Biochemist: The site on coenzyme PQQ synthesis protein D (PqqD) from Actinokineospora is a stretch of strands and loops where greasy side chains sit among polar and charged ones. How does a helical minibinder cover the first kind while satisfying the rest?

The target sequence is: MTLRLRPGVTIHESGDQAILLGTGRDAAYWRLNGTAKQMVTLLLDGRDVEAVVTATTALVAADAAVVRRDVENLVTALVDAKLAEDVG

The starting binder is: HVSKEAKKELKGLLTKLALQSADVADKVRNSPDEEIKRRLERILRILGRAIVAVHKQPLLPEEDYREGMRIYREQKREHEEVARIVAAQ

Here is the predicted structure of the unmutated complex.
Amino acid sequence: MTLRLRPGVTIHESGDQAILLGTGRDAAYWRLNGTAKQMVTLLLDGRDVEAVVTATTALVAADAAVVRRDVENLVTALVDAKLAEDVG
Amino acid sequence: HVSKEAKKELKGLLTKLALQSADVADKVRNSPDEEIKRRLERILRILGRAIVAVHKQPLLPEEDYREGMRIYREQKREHEEVARIVAAQ
């Protein structure tokens, strides 16, 4: 799985938050905070899901299975919102 | 050109306002009020374009800084009006 932002979608950071913004007709948006911001950033840098799960569990006291589910749900939500695409 | 600090501050203001507007947009995602949803979508589109325009210029000209600030103030006013309407619903 390789995650990319769809054309016309950009990511913008403010403190521990970020927002994905589409500039097209539909003006899609998605807020990211805390762990979700880190997860998405690592995925957009080309890290696979397991690398993201490992990095996230190193930062928070959370079960890897829960983190993996959260990563997968987040990817699904971004693809469904037409902000990102799985190209790989 | 404005200082790197001033550019960073402007990007921060625009991004923070986009986050605030997205919070309001989440609250009305299932609302039948199509006008309110359109106003929030417009705010977010304008802010997104403004942030990109500022970010892509490593040295931001003073006139572009003033334009970015004008956009920020305009969209902040619109955001505050929309947020007030949503809170009253």

Structural biologist: Every structure and binding outcome here is computed, not measured. On binder helix 1, T15 meets target H12, L19 lies against target Q17, I19 and R31, and binder A22, D23, A25 and D26 gather around target Y29 and R31. Helix 2 reaches target T10, H12, L21, T23, A27 and Y29.

Biochemist: The first candidate changes the binder from T to D at position 15 and D to E at position 23. What happens?

Structural biologist: Predicted binding is reduced. Binder T15 originally rests on target H12, and binder D23 forms a salt bridge with target R31. The candidate cannot be placed reliably, so the contacts do not show which change is responsible.

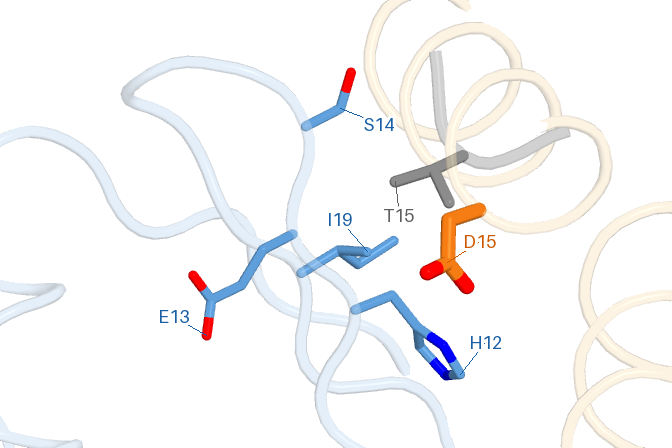
T to D at binder position 15 is shown with the old side chain gray, the new one orange, and target H12, E13, S14 and I19 blue. Each close-up shows one of several predicted models, with close polar atoms joined by dashes; only those that persist from model to model count as bonds in the text.

Biochemist: What about R to Y at position 45, on helix 2?

Structural biologist: It underperforms in silico. The arginine only grazes target loop residues T23, G24 and A27. A rigid ring may suit that loop less well than a flexible chain, but there is no dependable model to confirm it.

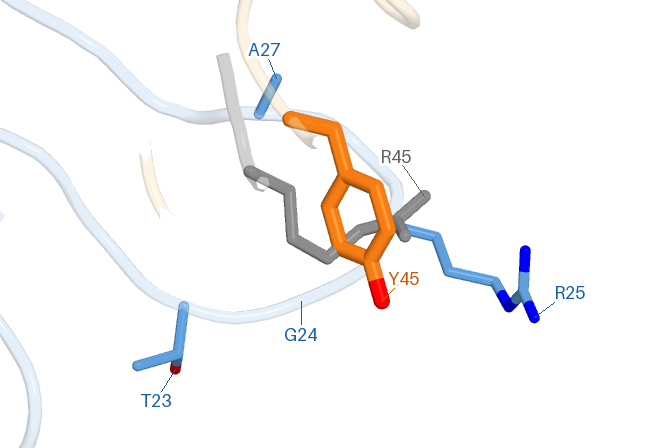
R to Y at position 45 appears beside target T23, G24, R25 and A27.

Biochemist: And A to I at position 18 with A to D at position 25?

Structural biologist: Predicted binding is much weaker. Binder A18 starts at the fringe of target I19 and L21, with binder A25 against target Y29. Extra bulk or a carboxylate beside the ring could be responsible, though the new arrangement is uncertain.

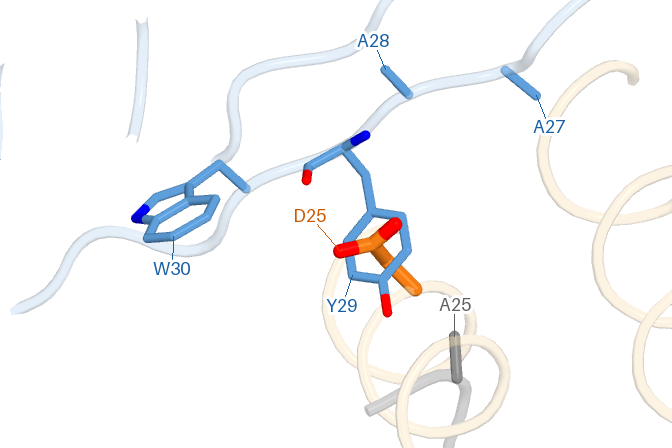
A to D at position 25 is laid onto the earlier pose, near target A27, A28, Y29 and W30.

Biochemist: How does G to Q at position 48 fare?

Structural biologist: It is predicted to be very harmful. This helix 2 glycine makes marginal contact with target L21 and T23. No trustworthy complex emerges with glutamine, which may be too long or too polar for the gap.

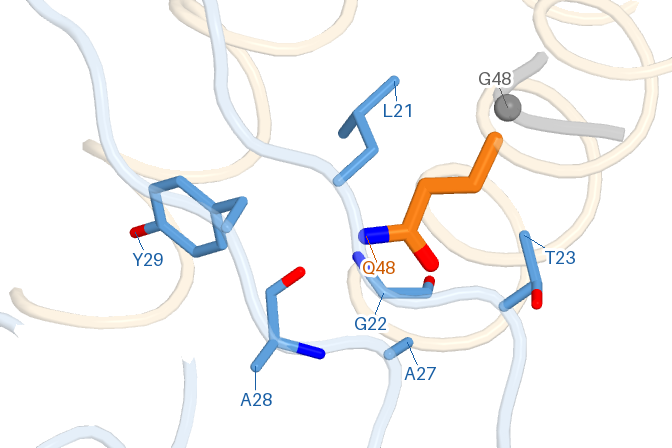
G to Q at position 48 is overlaid on the earlier pose, among target L21, G22, T23 and Y29.

Biochemist: What follows from R to L at position 49?

Structural biologist: Predicted binding is essentially unchanged, and the starting design remains the running best. Leucine keeps the arginine's contact with target T23 but gives up its hydrogen bond to that residue's backbone, suggesting the bond is dispensable.

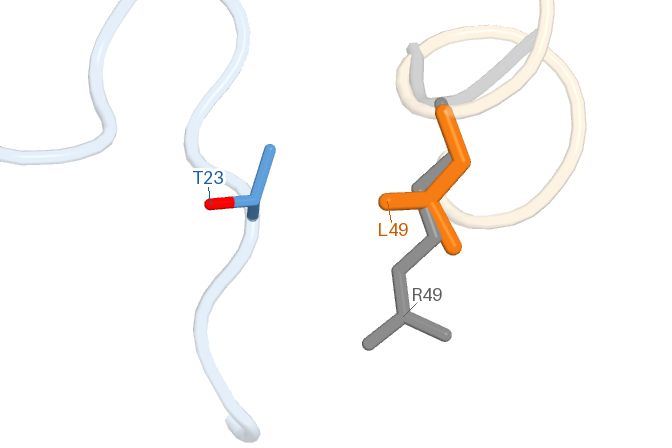
R to L at position 49 is shown with target T23.

Biochemist: Take T to Y at position 15 together with A to D at position 22.

Structural biologist: Predicted binding is sharply reduced. Before these changes, binder T15 touches target H12, and binder A22 nestles against target Y29 and R31. Either larger replacement might crowd the interface, but the candidate has no reliable placement to check.

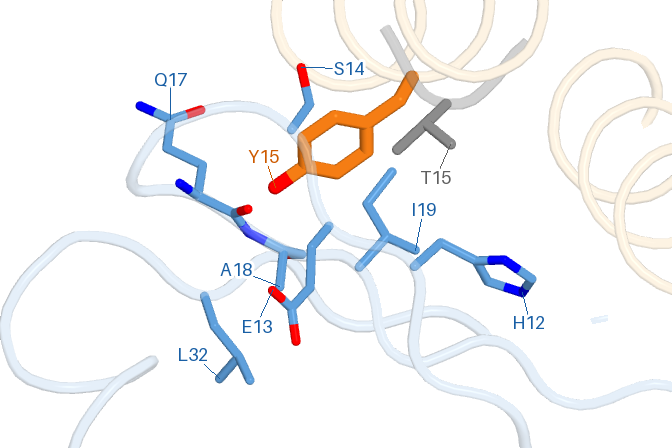
T to Y at position 15 appears near target H12, E13, S14, Q17 and I19.

Biochemist: What does A to L at position 25 do?

Structural biologist: Predicted binding is improved, making this the running best. Leucine still lies against target Y29, plausibly offering the ring more nonpolar surface. Elsewhere, binder I51 gains contact with target L21, and binder H55 with target H12. Binder D26 loses its hydrogen bond to target Y29 and binder R49 lets go of target T23, so the effect may not be purely local.

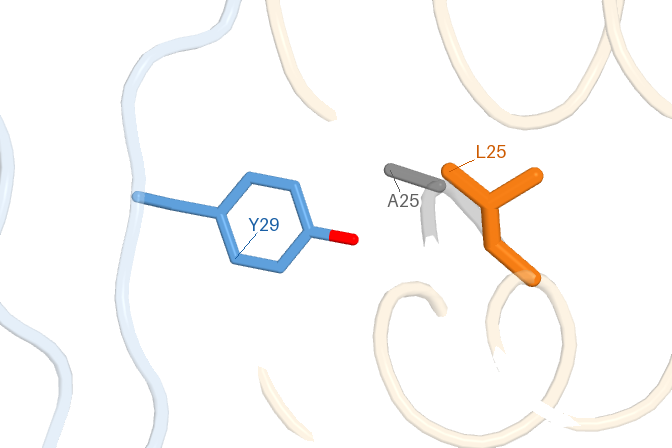
A to L at position 25 is drawn beside target Y29.

Biochemist: With that carried forward, what about I to L at position 51?

Structural biologist: It outperforms the running best in silico and is kept. Leucine holds on to target H12 but leaves target L21, while binder H55 leaves H12. On helix 1, T15 gains target E13, binder A18 gains target I19, and binder D26 recovers its hydrogen bond to target Y29. Moving the side chain's branch point may let both helices settle differently.

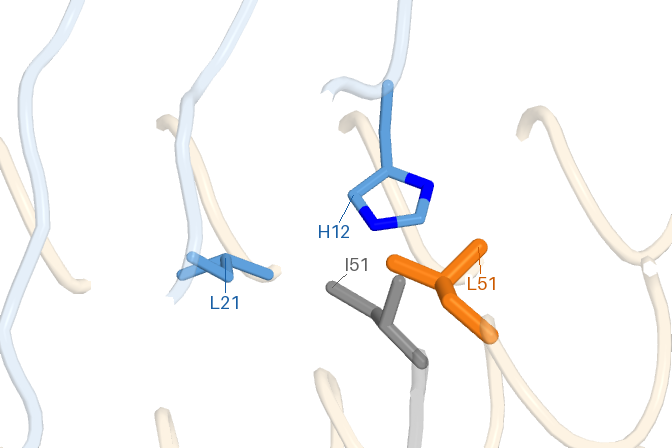
I to L at position 51 is shown with target H12 and L21.

Biochemist: And D to L at position 26?

Structural biologist: That is predicted to weaken binding. Aspartate hydrogen bonds to target Y29 and forms a salt bridge with target R31. Leucine can do neither and merely skims Y29, while binder A22 loses R31. Binder R49 regains target T23, apparently too little to replace the polar interactions.

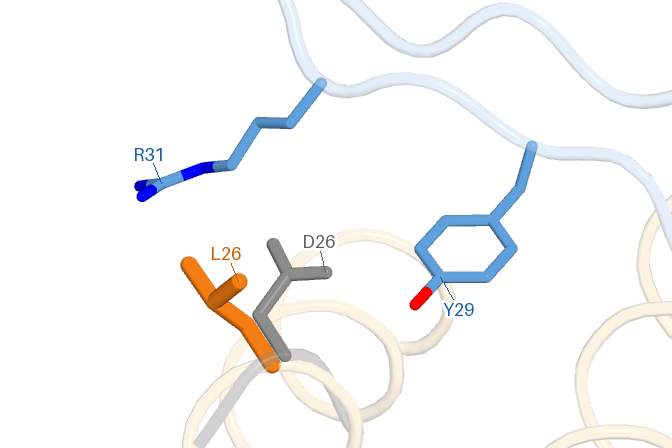
D to L at position 26 appears with target Y29 and R31.

Biochemist: Suppose D to E at position 23 comes with E to R at position 41.

Structural biologist: Predicted binding is stronger, and both changes enter the running best. Binder E23 still touches target R31, though without the salt bridge, and binder R41 meets target A27 as the glutamate did. These contacts do not explain the gain, and neither change can be credited alone.

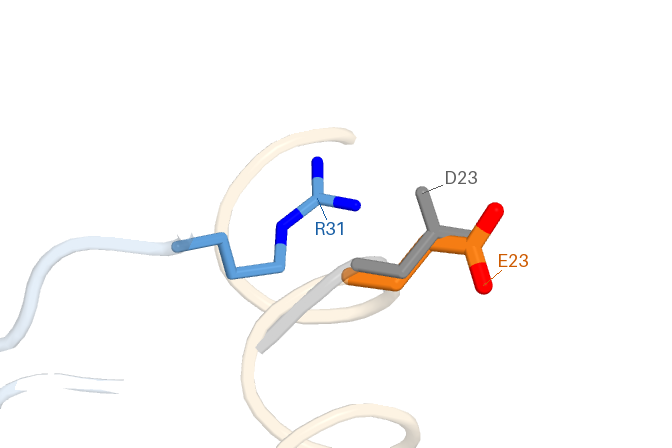
D to E at position 23 is drawn next to target R31.

Biochemist: From there, how about E to Q at position 23 and L to Y at position 51?

Structural biologist: The candidate underperforms in silico. Glutamine stays against target R31 and tyrosine against target H12, but binder A18 loses target I19. The missing negative charge or the bulkier ring could each contribute.

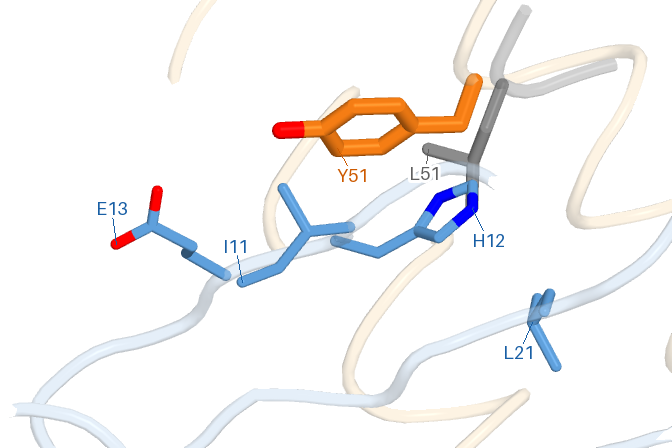
L to Y at position 51 is shown among target I11, H12, E13 and L21.

Biochemist: What about K to N at position 16 plus D to Y at position 26?

Structural biologist: Predicted binding is greatly reduced. Asparagine forms a hydrogen bond to target S14, which the lysine hardly reaches. Tyrosine, however, forfeits the hydrogen bond to target Y29 and the salt bridge to target R31. That loss is a plausible cause, given the result with leucine there, although the changes are not separated.

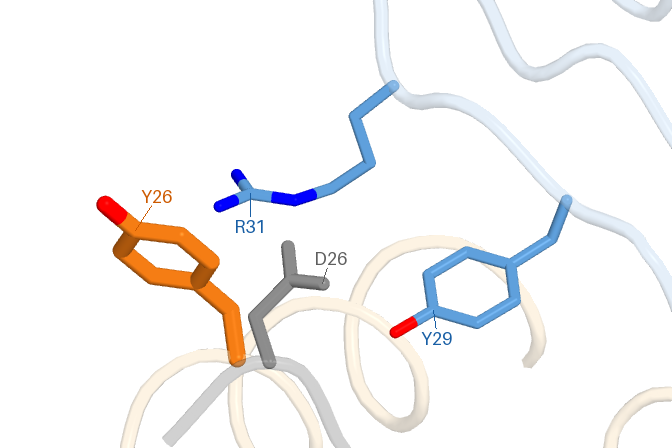
D to Y at position 26 appears beside target Y29 and R31.

Biochemist: What happens on going back from L to A at position 25?

Structural biologist: It is predicted to be harmless but no help, so leucine stays. Alanine still touches target Y29, binder D26 adds a backbone hydrogen bond to Y29, and binder L44 loses target L21. Leucine's earlier advantage seems to depend on the surrounding sequence.

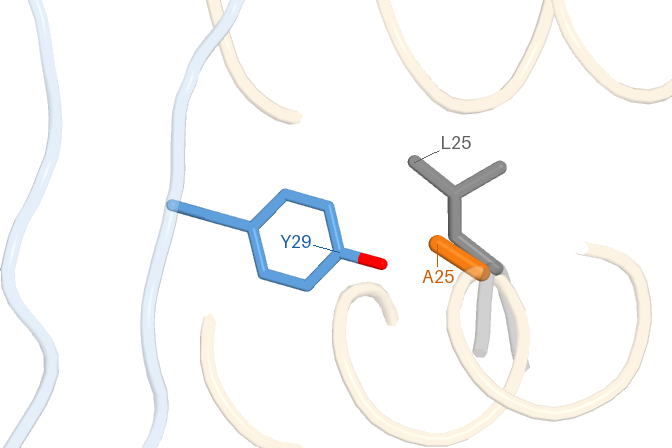
L to A at position 25 is shown next to target Y29.

Biochemist: And K to R at position 16?

Structural biologist: Predicted binding is about the same, and lysine stays. Both positive side chains only brush target S14, as expected of a peripheral position.

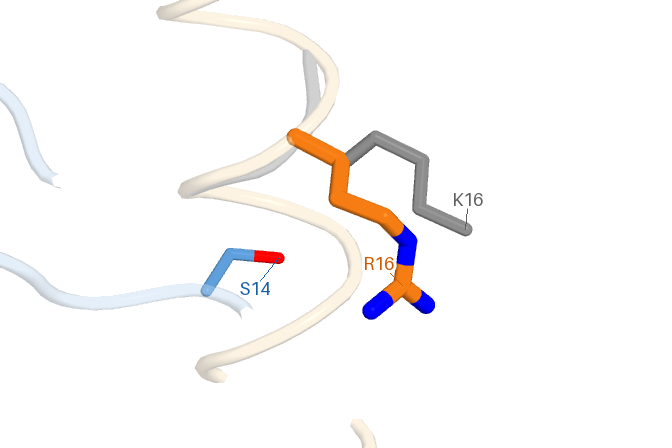
K to R at position 16 is drawn with target S14.

Biochemist: How does A to V at position 22 turn out?

Structural biologist: It is predicted to weaken binding severely. Valine keeps target Y29 but loses target R31. Binder A18 also parts from target I19, binder E23 parts from R31, and binder D26 loses its hydrogen bond to Y29. The branched side chain probably wedges helix 1 away from the strands.

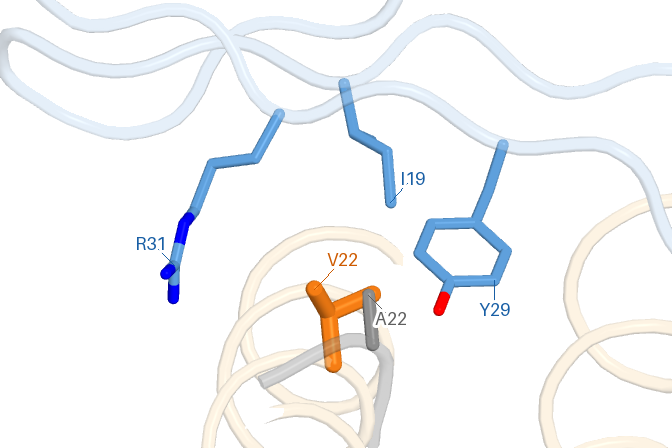
A to V at position 22 appears among target I19, Y29 and R31.

Biochemist: Consider A to F at position 18 with E to Y at position 23.

Structural biologist: Predicted binding is far weaker. Phenylalanine extends beyond target I19 to L21 and Y29, and binder T15, L51 and H55 pick up contacts. But the new tyrosine scarcely meets target R31, and binder L25 and D26 lose their hold on target Y29, hydrogen bond included. The added contacts appear to displace more valuable ones.

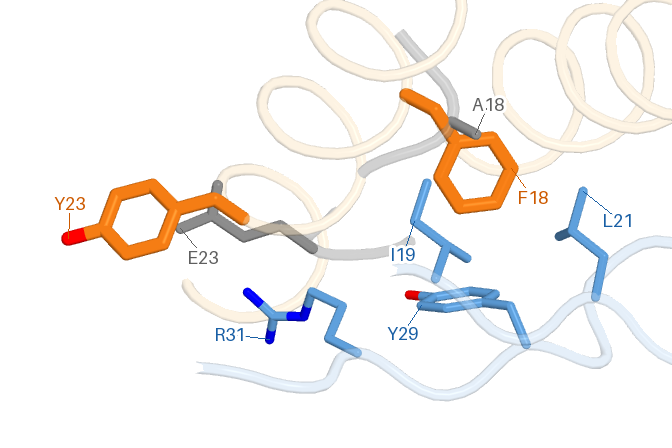
A to F at position 18 and E to Y at position 23 are shown with target I19, L21, Y29 and R31.

Biochemist: What of L to Q at position 25 and L to W at position 51?

Structural biologist: Together they are predicted to be very harmful. The leucines rest on target Y29 and H12, respectively. Glutamine adds polarity and tryptophan adds bulk, but the modelled complex is too uncertain to say which matters.

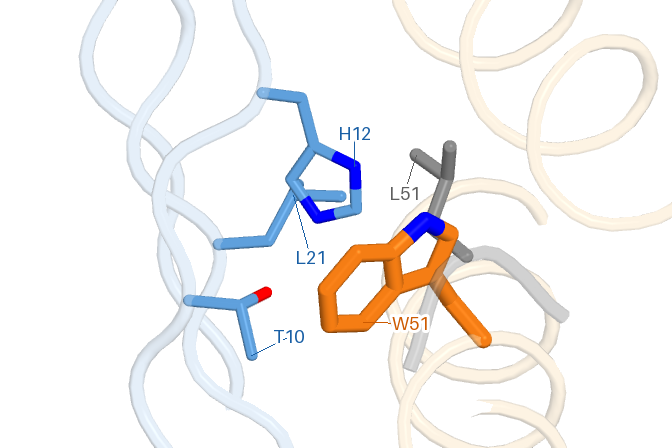
L to W at position 51 is drawn near target T10, H12 and L21.

Biochemist: And G to A at position 48?

Structural biologist: Predicted binding is improved, and the change is kept. Alanine sits snugly against target L21 and T23, which glycine only grazes, although binder L44 loses L21 and binder V52 loses target T10. A methyl group may fill a gap too small for glutamine, and alanine also generally favors a helix more than glycine does.

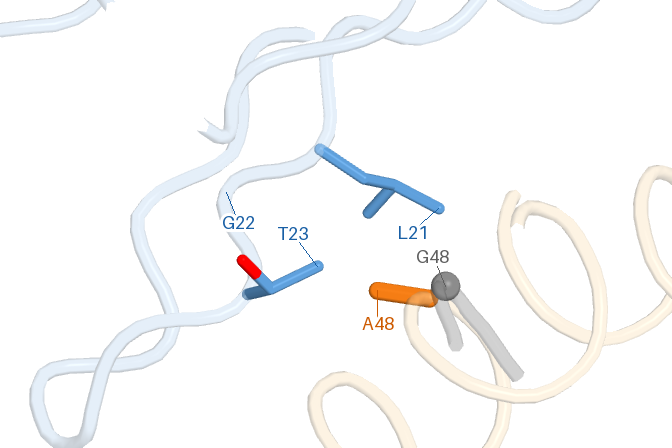
G to A at position 48 appears beside target L21, G22 and T23.

Biochemist: Which design is best overall?

Structural biologist: That last candidate, which far outperforms the start in silico. It carries D to E at position 23, A to L at position 25, E to R at position 41, G to A at position 48 and I to L at position 51.

Its sequence is: HVSKEAKKELKGLLTKLALQSAEVLDKVRNSPDEEIKRRLRRILRILARALVAVHKQPLLPEEDYREGMRIYREQKREHEEVARIVAAQ

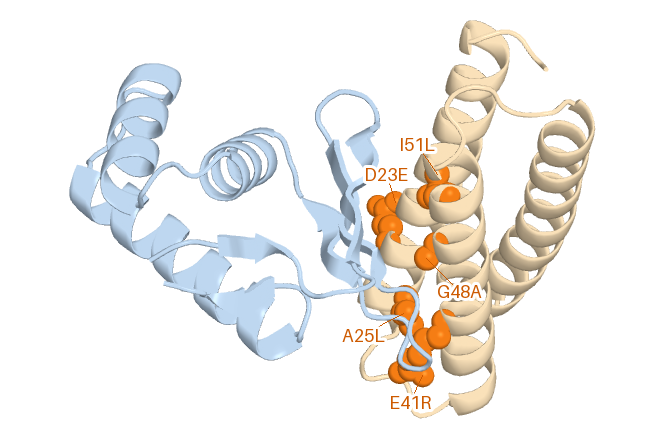
The whole final complex shows the target in pale blue and the binder in pale orange, with side chains that differ from the start as orange spheres.

Biochemist: So what does this target want from a binder?

Structural biologist: On helix 1, the predictions favor a small alanine at 22 against target Y29 and R31, and an aspartate at 26 that makes polar bonds to both. Binder A18 and L19 cover target I19, although L19 is never varied. Leucine or alanine at 25 suits the target's tyrosine ring. On helix 2, they favor alanine at 48 against target L21 and T23, and leucine at 51, which joins binder T15 on target H12. Binder E23 and R41 are supported only as a pair, while positions 16 and 49 tolerate the single changes tried.

The predictions argue against valine at 22, glutamine at 48, tyrosine at 45 and giving up the aspartate at 26. With less certainty, because the changes come in pairs, they also disfavor bulk at 18, aromatic rings at 51, polar side chains at 25 and replacing the threonine at 15. Overall, they favor small side chains where the helices approach the target closely, moderate nonpolar ones around them, and a carboxylate within reach of target Y29 and R31.